Designing a minibinder against a Methanothrix YkgJ family protein

The binding site on this YkgJ family cysteine cluster protein from Methanothrix poses a problem of mixed chemistry. Its strands display backbone groups that can form hydrogen bonds, nonpolar side chains lie alongside, and acidic and basic residues are interspersed. A binder must cover this surface while compensating the polar groups for the water they lose.

Target sequence: MTEVDSDVDSDVFSNICSSCGGICCIDARPPLTEKRAEILISAGLRPDDIEHAGYKRLRARDDGSCVLLENGRCRLHHLKPETCSAGPFTFDMMDGRVEIYLKRESICPLAGYLLRDREAYERQLKLAVEKILDLIENMREDELAAVLKIEEPETFKVMEISYDRHRA

Starting binder sequence: NSEKRQLKSFKYLMRTVGVSDEEIEEVLEKAKKGDKEAMKKIVEYVKEELEEKYPGKDYPVEPLVKFAKTYLERVASQ

Here is the predicted structure of the unmutated complex.
């Protein structure tokens, strides 16, 4: 049985992503909260690598790869944006709900790993929900609307969460 | 759009358990007509195939089976 903590999961995830060449980082352009943008800039991200499309996001290089992708790995993996940290889970929203989806394993090998390891799945889903809700709580409604216009790849829907943006 | 994404997710789930594209369309057509026996049959098939594919891992089976059932019920109500 694999004993897993945040460092061990990160190493396993990094090894899997390196083997696939970082496919999920192609044209990803993850959204950034103001706080996340400040964290990344403090860690060496150039301000010019942040683009604006109704919300802040990481830009892609001319070849479509994320500016932080190097050799199949995010060079700031310990500071990854919330949606990247939630991977392979993604989200959508509809009236009063947050929907959680799992990417198909042909697109992200991490999804296949999680489907075969219940404890890793549960830990990553819990983390993904926390990160997704953190993103949602820290973006304006107009920014979220722009984020949600991006078409997502084929996924399994795995969870719904009741969500009330206006309640403490 | 959530509706398009849910359809893609349903089709992906069906392909994962080995349901052909032709059979997927038949199931959707029957669900639109309110064929509850066809809907129940495919949900049971999905459950059986996922349990075989992921033995001893109830968690990913349960949410996927629930999604298949809920999605077909939505199709039937439209």
């Amino acid at each position: 049985m694999t004993e897993v903590d945040s460092d061990v999961d990160s190493d396993v995830f990094s090894n899997i992503c390196s083997s696939c060449g970082g496919i999920c980082c192609i044209d990803a352009r993850p959204p950034l909260t103001e706080k996340r943008a400040e964290i990344l800039i403090s860690a060496g991200l150039r301000p010019d690598d942040i683009e604006h499309a109704g919300y802040k996001r990481l830009r892609a290089r001319d070849d479509g790869s994320c500016v932080l992708l190097e050799n199949g790995r995010c060079r700031l993996h310990h500071l990854k944006p919330e949606t990247c940290s939630a991977g392979p889970f993604t989200f959508d929203m509809m009236d009063g709900r947050v929907e959680i989806y799992l990417k198909r394993e042909s697109i992200c090998p991490l999804a296949g790993y999680l489907l075969r390891d219940r404890e890793a799945y549960e830990r990553q889903l819990k983390l993904a929900v926390e990160k997704i809700l953190d993103l949602i709580e820290n973006m304006r409604e107009d920014e979220l609307a722009a984020v949600l216009k991006i078409e997502e790849p084929e996924t399994f829907k795995v969870m719904e969460i009741s969500y009330d943006r206006h309640r403490a | 759009n959530s509706e398009k994404r849910q359809l893609k997710s349903f089709k992906y789930l069906m392909r994962t358990v080995g349901v052909s594209d032709e059979e997927i369309e038949e199931v959707l057509e029957k669900a639109k007509k309110g064929d509850k026996e066809a809907m129940k049959k495919i949900v049971e098939y999905v459950k059986e195939e996922l349990e075989e594919k992921y033995p001893g891992k109830d968690y990913p089976v349960e949410p996927l089976v629930k999604f298949a059932k809920t999605y077909l019920e939505r199709v039937a109500s439209q």

The binder has 78 residues, and every residue numbered 90 or above belongs to the target. At the start, binder helix 1 lies against the target's strands, while helix 4 and the preceding loop reach from target F156 toward L115 and Y121. All structures and outcomes here are computed, not measured.

1. The swaps L13Y and R15Y are predicted to reduce target engagement relative to the starting design. In helix 1, binder L13 rests against target F156, while R15 has no consistent partner. The variant cannot be placed reliably on the target, so its contacts offer no explanation and neither swap can be singled out. The starting design is kept.

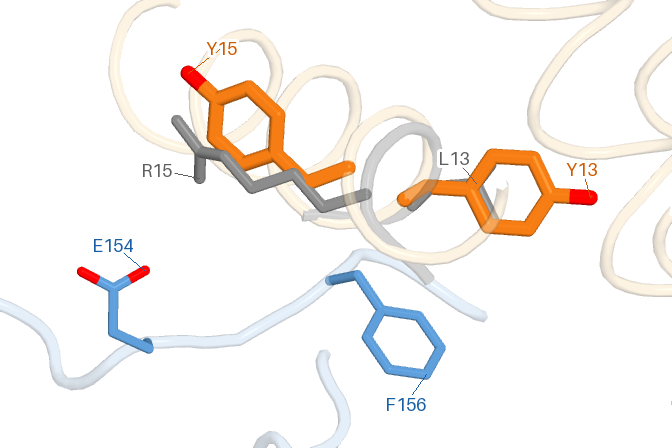
L13Y and R15Y near target E154 and F156, with old side chains in gray, new ones in orange and target residues in blue. Dashes in these pictures mark polar contacts in a single prediction; the text counts only contacts that most of the models share.

2. With K57R, the binder's predicted affinity rises sharply. The loop lysine lies against target R116 and D117. Arginine stays beside R116, despite their like charges, and forms a salt bridge with target E105, probably helped by its broad guanidinium group. Binder D58 also gains a backbone-to-backbone hydrogen bond with target L115, although P60 leaves that leucine. This becomes the best design so far.

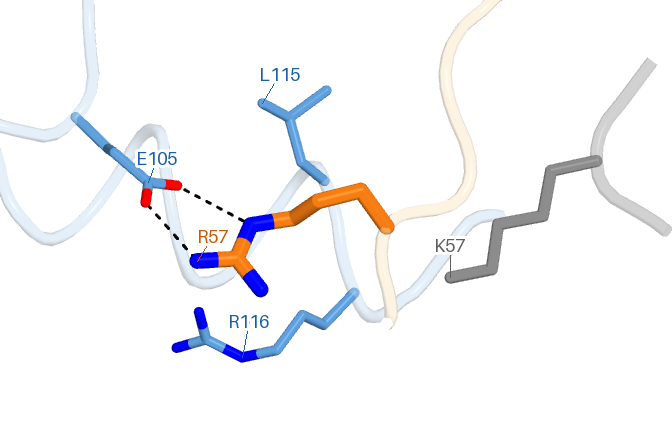
K57R near target E105, L115 and R116, with the old binder laid onto the new pose.

3. Introducing L13Q and R57Y greatly lowers the modelled affinity. Q13 still touches target F156 and Y57 still touches R116, but the salt bridge to E105 disappears, as do backbone hydrogen bonds from binder D58 and Y59. A loosened loop is a plausible cause, though the polar glutamine may contribute. Both swaps are discarded.

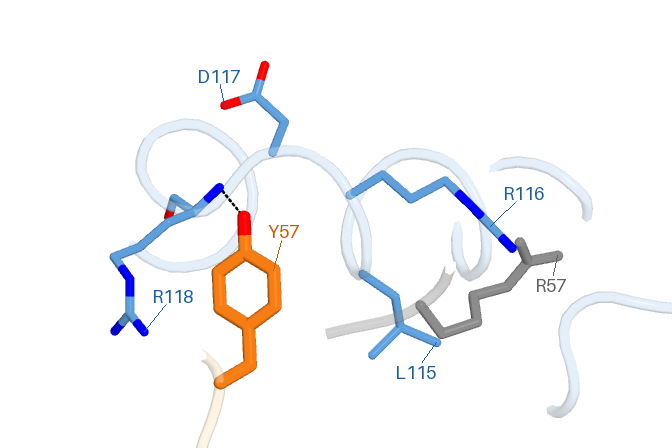
R57Y near target L115, R116, D117 and R118, with the old binder laid onto the new pose.

4. With R57K and P60F together, the computed interaction is strongly favoured. The restored lysine gives up the E105 salt bridge and touches target L115. In helix 4, proline contacts only target Y121, whereas phenylalanine nestles among L102, L115, F156 and V158. Neighbouring Y59 gains a hydrogen bond to the L115 backbone. Burial of this nonpolar patch probably outweighs the lost bridge, and both swaps pass into the best design so far.

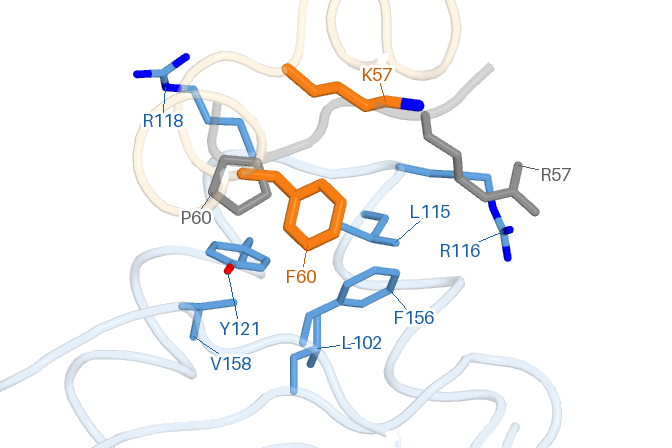
P60F and R57K with target L102, L115, R116, R118, Y121, F156 and V158.

5. Q6Y is expected to weaken binding. In helix 1, glutamine hydrogen-bonds to target E99 and K157. Tyrosine adds contact with M94 but keeps only the E99 bond. Binder S2 also loses its bond to E99, and S9 its bond to the K157 backbone, suggesting that the ring disturbs the surrounding polar network. Q6 stays.

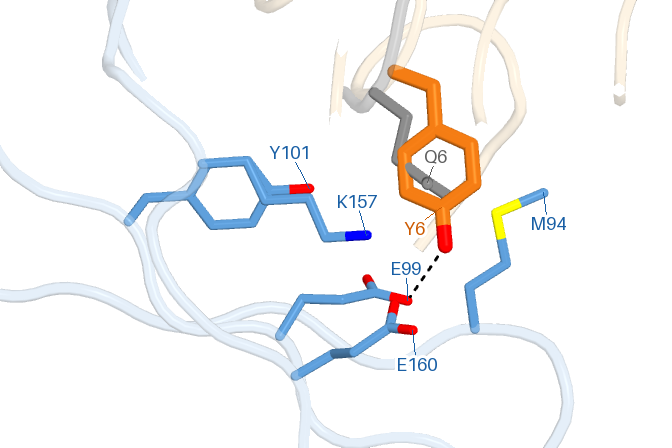
Q6Y with target M94, E99, Y101, K157 and E160.

6. For Y12M with L64V, the predicted verdict is neutral. Methionine covers target R104, E154 and F156, as tyrosine does, and adds T155. In helix 4, valine preserves leucine's contact with F156. Both positions appear to tolerate some change of shape when packing survives, but the best design so far is unchanged.

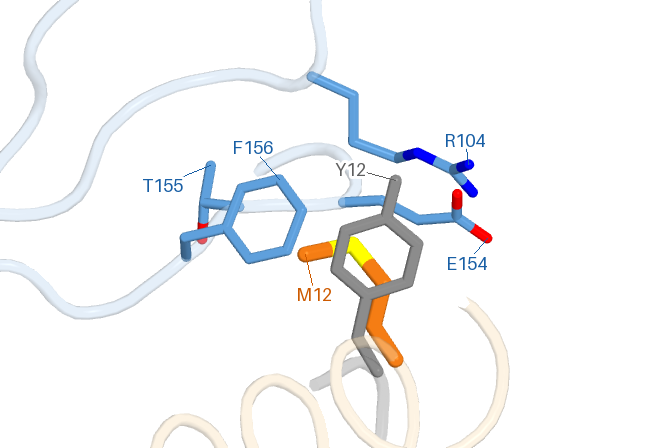
Y12M with target R104, E154, T155 and F156.

7. The predicted effect of K8R and D58Y is a large reduction in target engagement. Binder K8 hydrogen-bonds to the target E152 backbone and lies against E154, while arginine only grazes E151 and E152. At the start of helix 4, D58 forms a salt bridge with target R118, while tyrosine finds no lasting partner. F60 also loses contact with V158. Either swap could be responsible, and neither is kept.

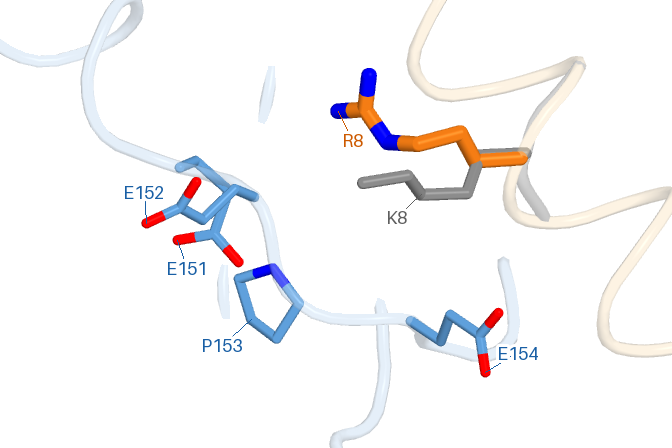
K8R beside target E151, E152, P153 and E154.

8. With S9N, the computed affinity falls. This helix 1 serine sits against target Y101 and hydrogen-bonds to the backbone of both T155 and K157. Asparagine bonds to T155 but not K157, and binder Q6 loses its own bond to K157. The small hydroxyl seems to fit this close approach to the strand better than an amide, and S9 is retained.

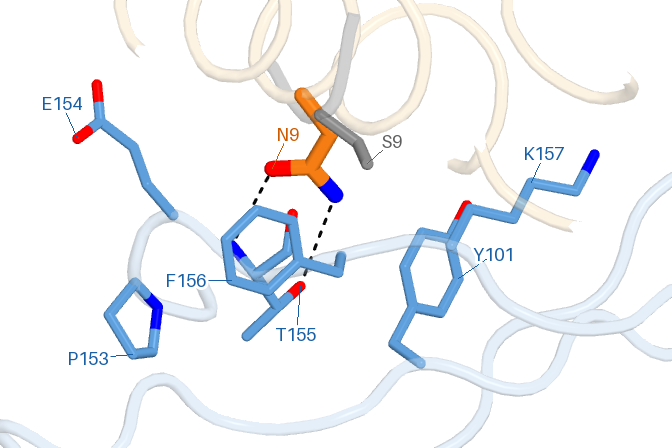
S9N with target Y101 and residues P153 through K157.

9. Introducing S9Q and L64Y lowers the predicted affinity steeply. Both swaps enlarge side chains that already meet the target, S9 at the T155 and K157 backbone and L64 at F156. Crowding is a reasonable guess, but there is no dependable model of the bound variant against which to check it. Both swaps are dropped.

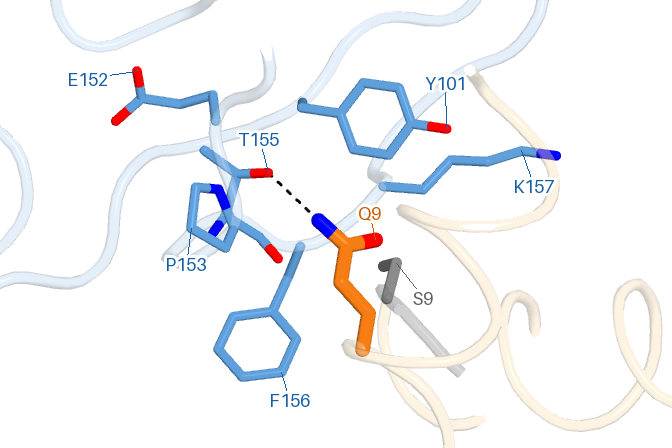
S9Q with target Y101, E152, P153, T155, F156 and K157.

10. In the R74Y variant, the modelled interaction is essentially unaffected. Binder R74, in helix 4, lies near the positive charges of target R97 and K157. Tyrosine removes that potential repulsion but makes no stable contact, which suggests that the like charges cost little. The swap is not adopted.

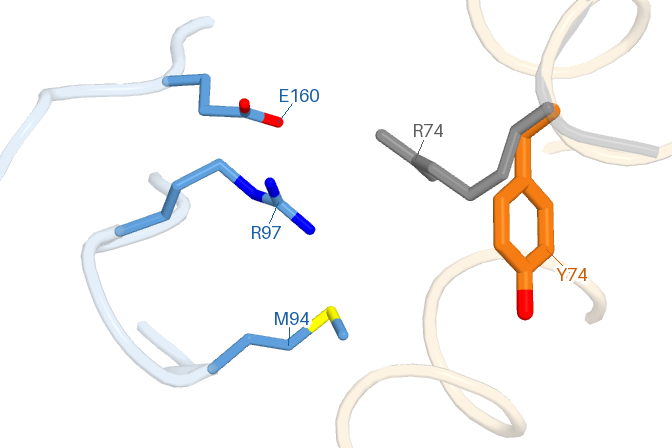
R74Y with target M94, R97 and E160.

11. Y12H is expected to leave binding about as it is. The smaller ring lies against the same target residues, R104, E154 and F156, although binder K8 slips off E154. As in step 6, tyrosine's hydroxyl appears dispensable when this surface remains covered. The best design so far keeps Y12.

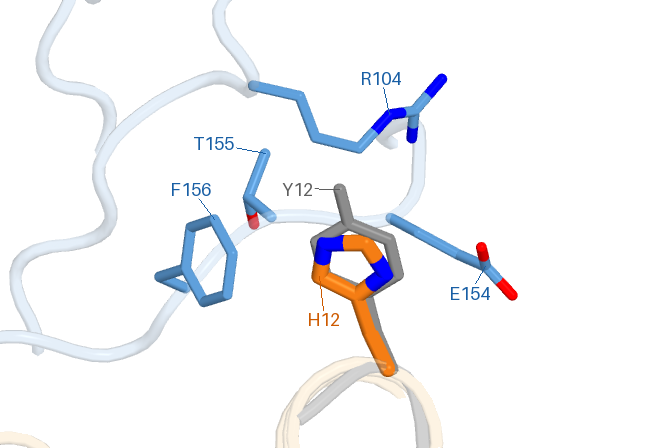
Y12H with target R104, E154, T155 and F156.

12. For F60Y, the predicted verdict is a loss. Tyrosine retains contact with target L102 and L115 but gives up F156 and V158. The only addition is a hydroxyl, which is costly to bury without a partner and probably shifts the ring within the nonpolar patch. Contacts gained elsewhere do not compensate, so F60 remains.

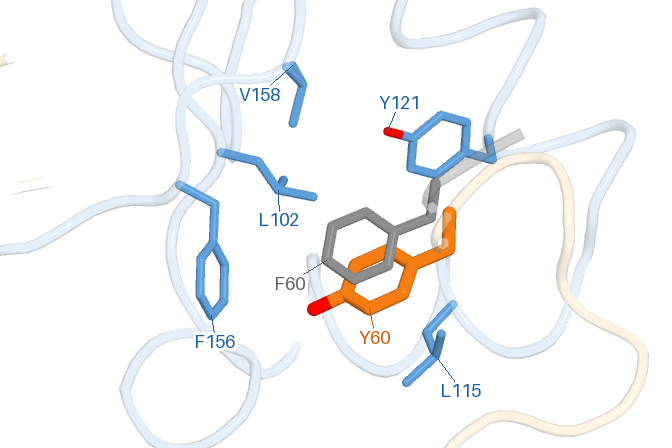
F60Y with target L102, L115, Y121, F156 and V158.

13. Q6D is predicted to reduce target engagement greatly relative to the best design so far. Aspartate forms salt bridges with target R97 and K157 and a hydrogen bond with Y101. However, it also brings negative charge close to E160 and to E99, one of glutamine's bonding partners, and binder S9 loses its hold on Y101 and the K157 backbone. Repulsion and that disruption apparently outweigh the new bridges. Q6 is kept.

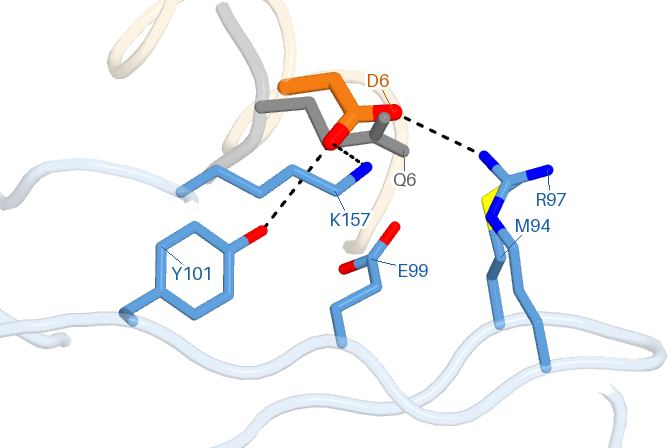
Q6D with target M94, R97, E99, Y101 and K157.

14. With Y12N and P63A, the modelled affinity falls. Asparagine hydrogen-bonds to target R104 and the T155 backbone but lacks tyrosine's packing against E154 and F156. In helix 4, alanine touches target V158, as proline does. Uncovering F156 may explain the result, though an effect of removing proline cannot be excluded. Neither swap goes forward.

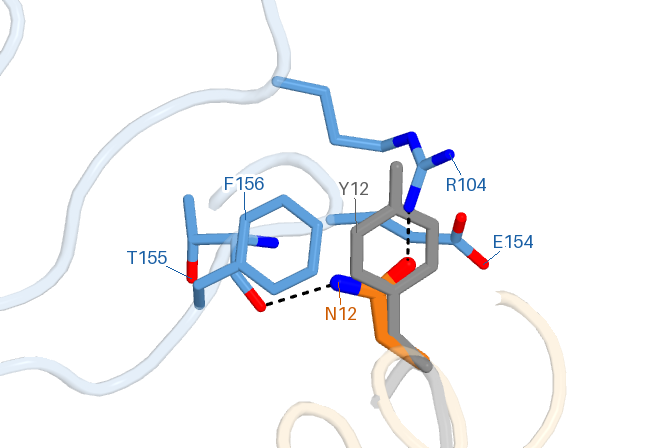
Y12N with target R104, E154, T155 and F156.

15. Introducing R5F and L64H sharply lowers the computed affinity. Binder R5 hydrogen-bonds to target T90, T155 and the F91 backbone, which a phenyl ring cannot do. Histidine puts a polar group where L64 meets target F156. Both changes could hurt, but the variant's placement is too uncertain to show how, and it is set aside.

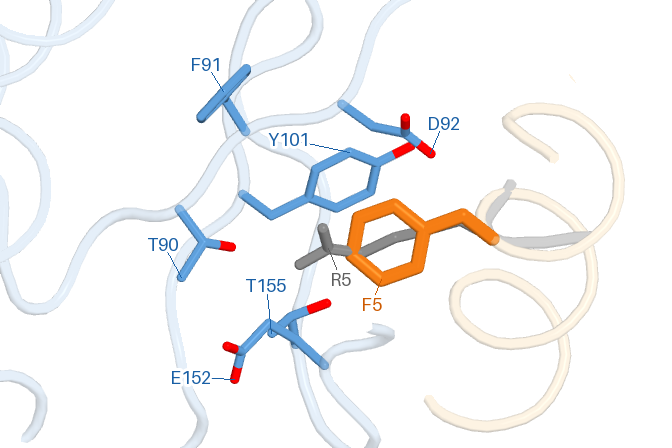
R5F with target T90, F91, D92, Y101, E152 and T155.

16. In the R5Y variant, interaction is predicted to be disfavoured. Tyrosine keeps arginine's packing against target D92, Y101 and E152 and bonds to the backbone of I150 and E152. The bonds to T90, F91 and T155 vanish, along with that from binder S2 to E99. One hydroxyl seems a poor substitute for arginine's several donors, and R5 stays.

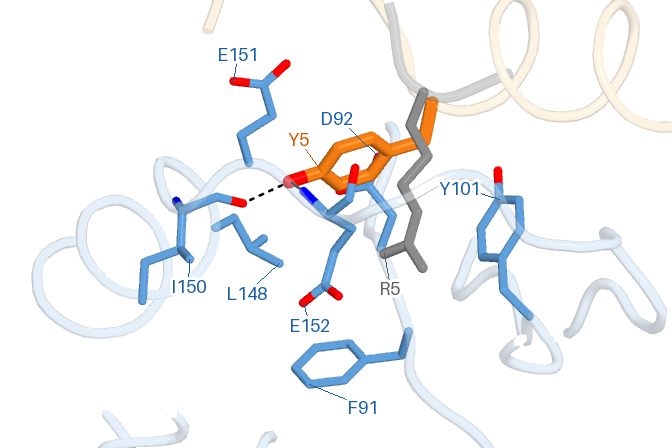
R5Y with target F91, D92, Y101, L148, I150, E151 and E152.

17. R15L is expected to leave binding much the same. In the best design so far, this helix 1 arginine forms a salt bridge with target E154, whereas leucine has no persistent contact. The bridge appears to be worth little, as is common when water competes for both charges. The swap is not taken up.

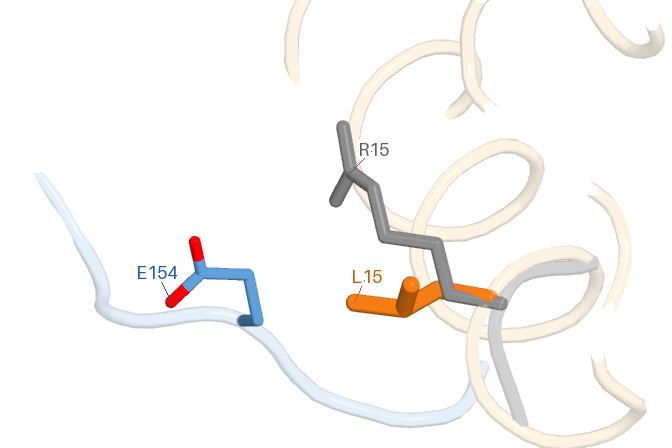
R15L with target E154.

18. For R74I, the predicted verdict is neutral. Isoleucine removes the positive charge near target R97 and K157 without establishing a contact of its own. Together with step 10, this suggests that position 74 contributes little to the interface. R74 is left in place.

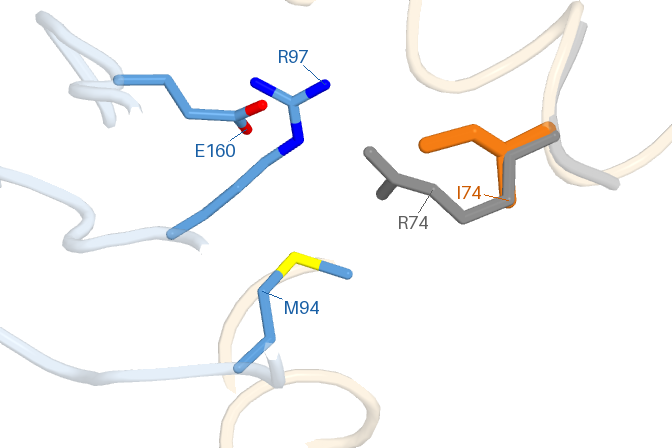
R74I with target M94, R97 and E160.

The best design overall comes from step 4, and its sequence is: NSEKRQLKSFKYLMRTVGVSDEEIEEVLEKAKKGDKEAMKKIVEYVKEELEEKYPGKDYFVEPLVKFAKTYLERVASQ

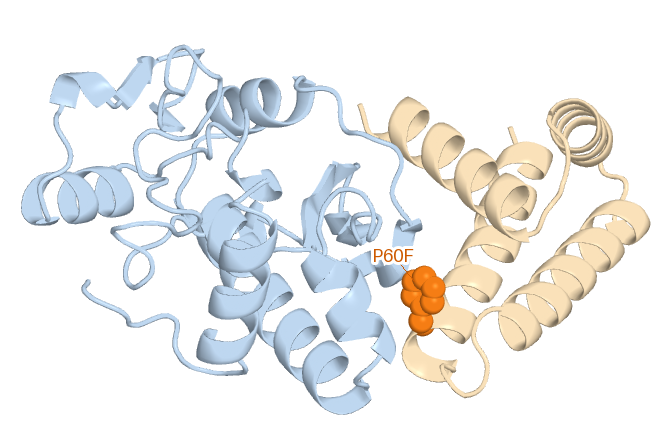
The final complex, with the target in pale blue, the binder in pale orange and the P60F side chain as orange spheres.

Because position 57 returns to lysine, this design differs from the start only by P60F. That swap therefore accounts for its large predicted advantage over the start, and the interface is modelled with confidence. Arginine at 57 is strongly favoured alongside P60, but its combination with F60 is untested.

The predictions favour a binder that joins nonpolar packing to closely fitted hydrogen bonds. Helix 4 supplies the packing, with phenylalanine at 60 among target L102, L115, F156 and V158 and an aliphatic residue at 64 beside F156. Helix 1 supplies most of the bonds, through the multiple donors of arginine at 5, a neutral glutamine at 6 between target E99 and K157, and a small serine at 9 against the target backbone. Binder K8 and D58 are worth retaining, although they are changed only as a pair. Position 12 accepts varied side chains that still cover F156, and positions 15 and 74 tolerate the single swaps tried. The predictions argue against a hydroxyl on the ring at 60, an acid at 6, aromatic rings at 5 or 6, and larger side chains at 9.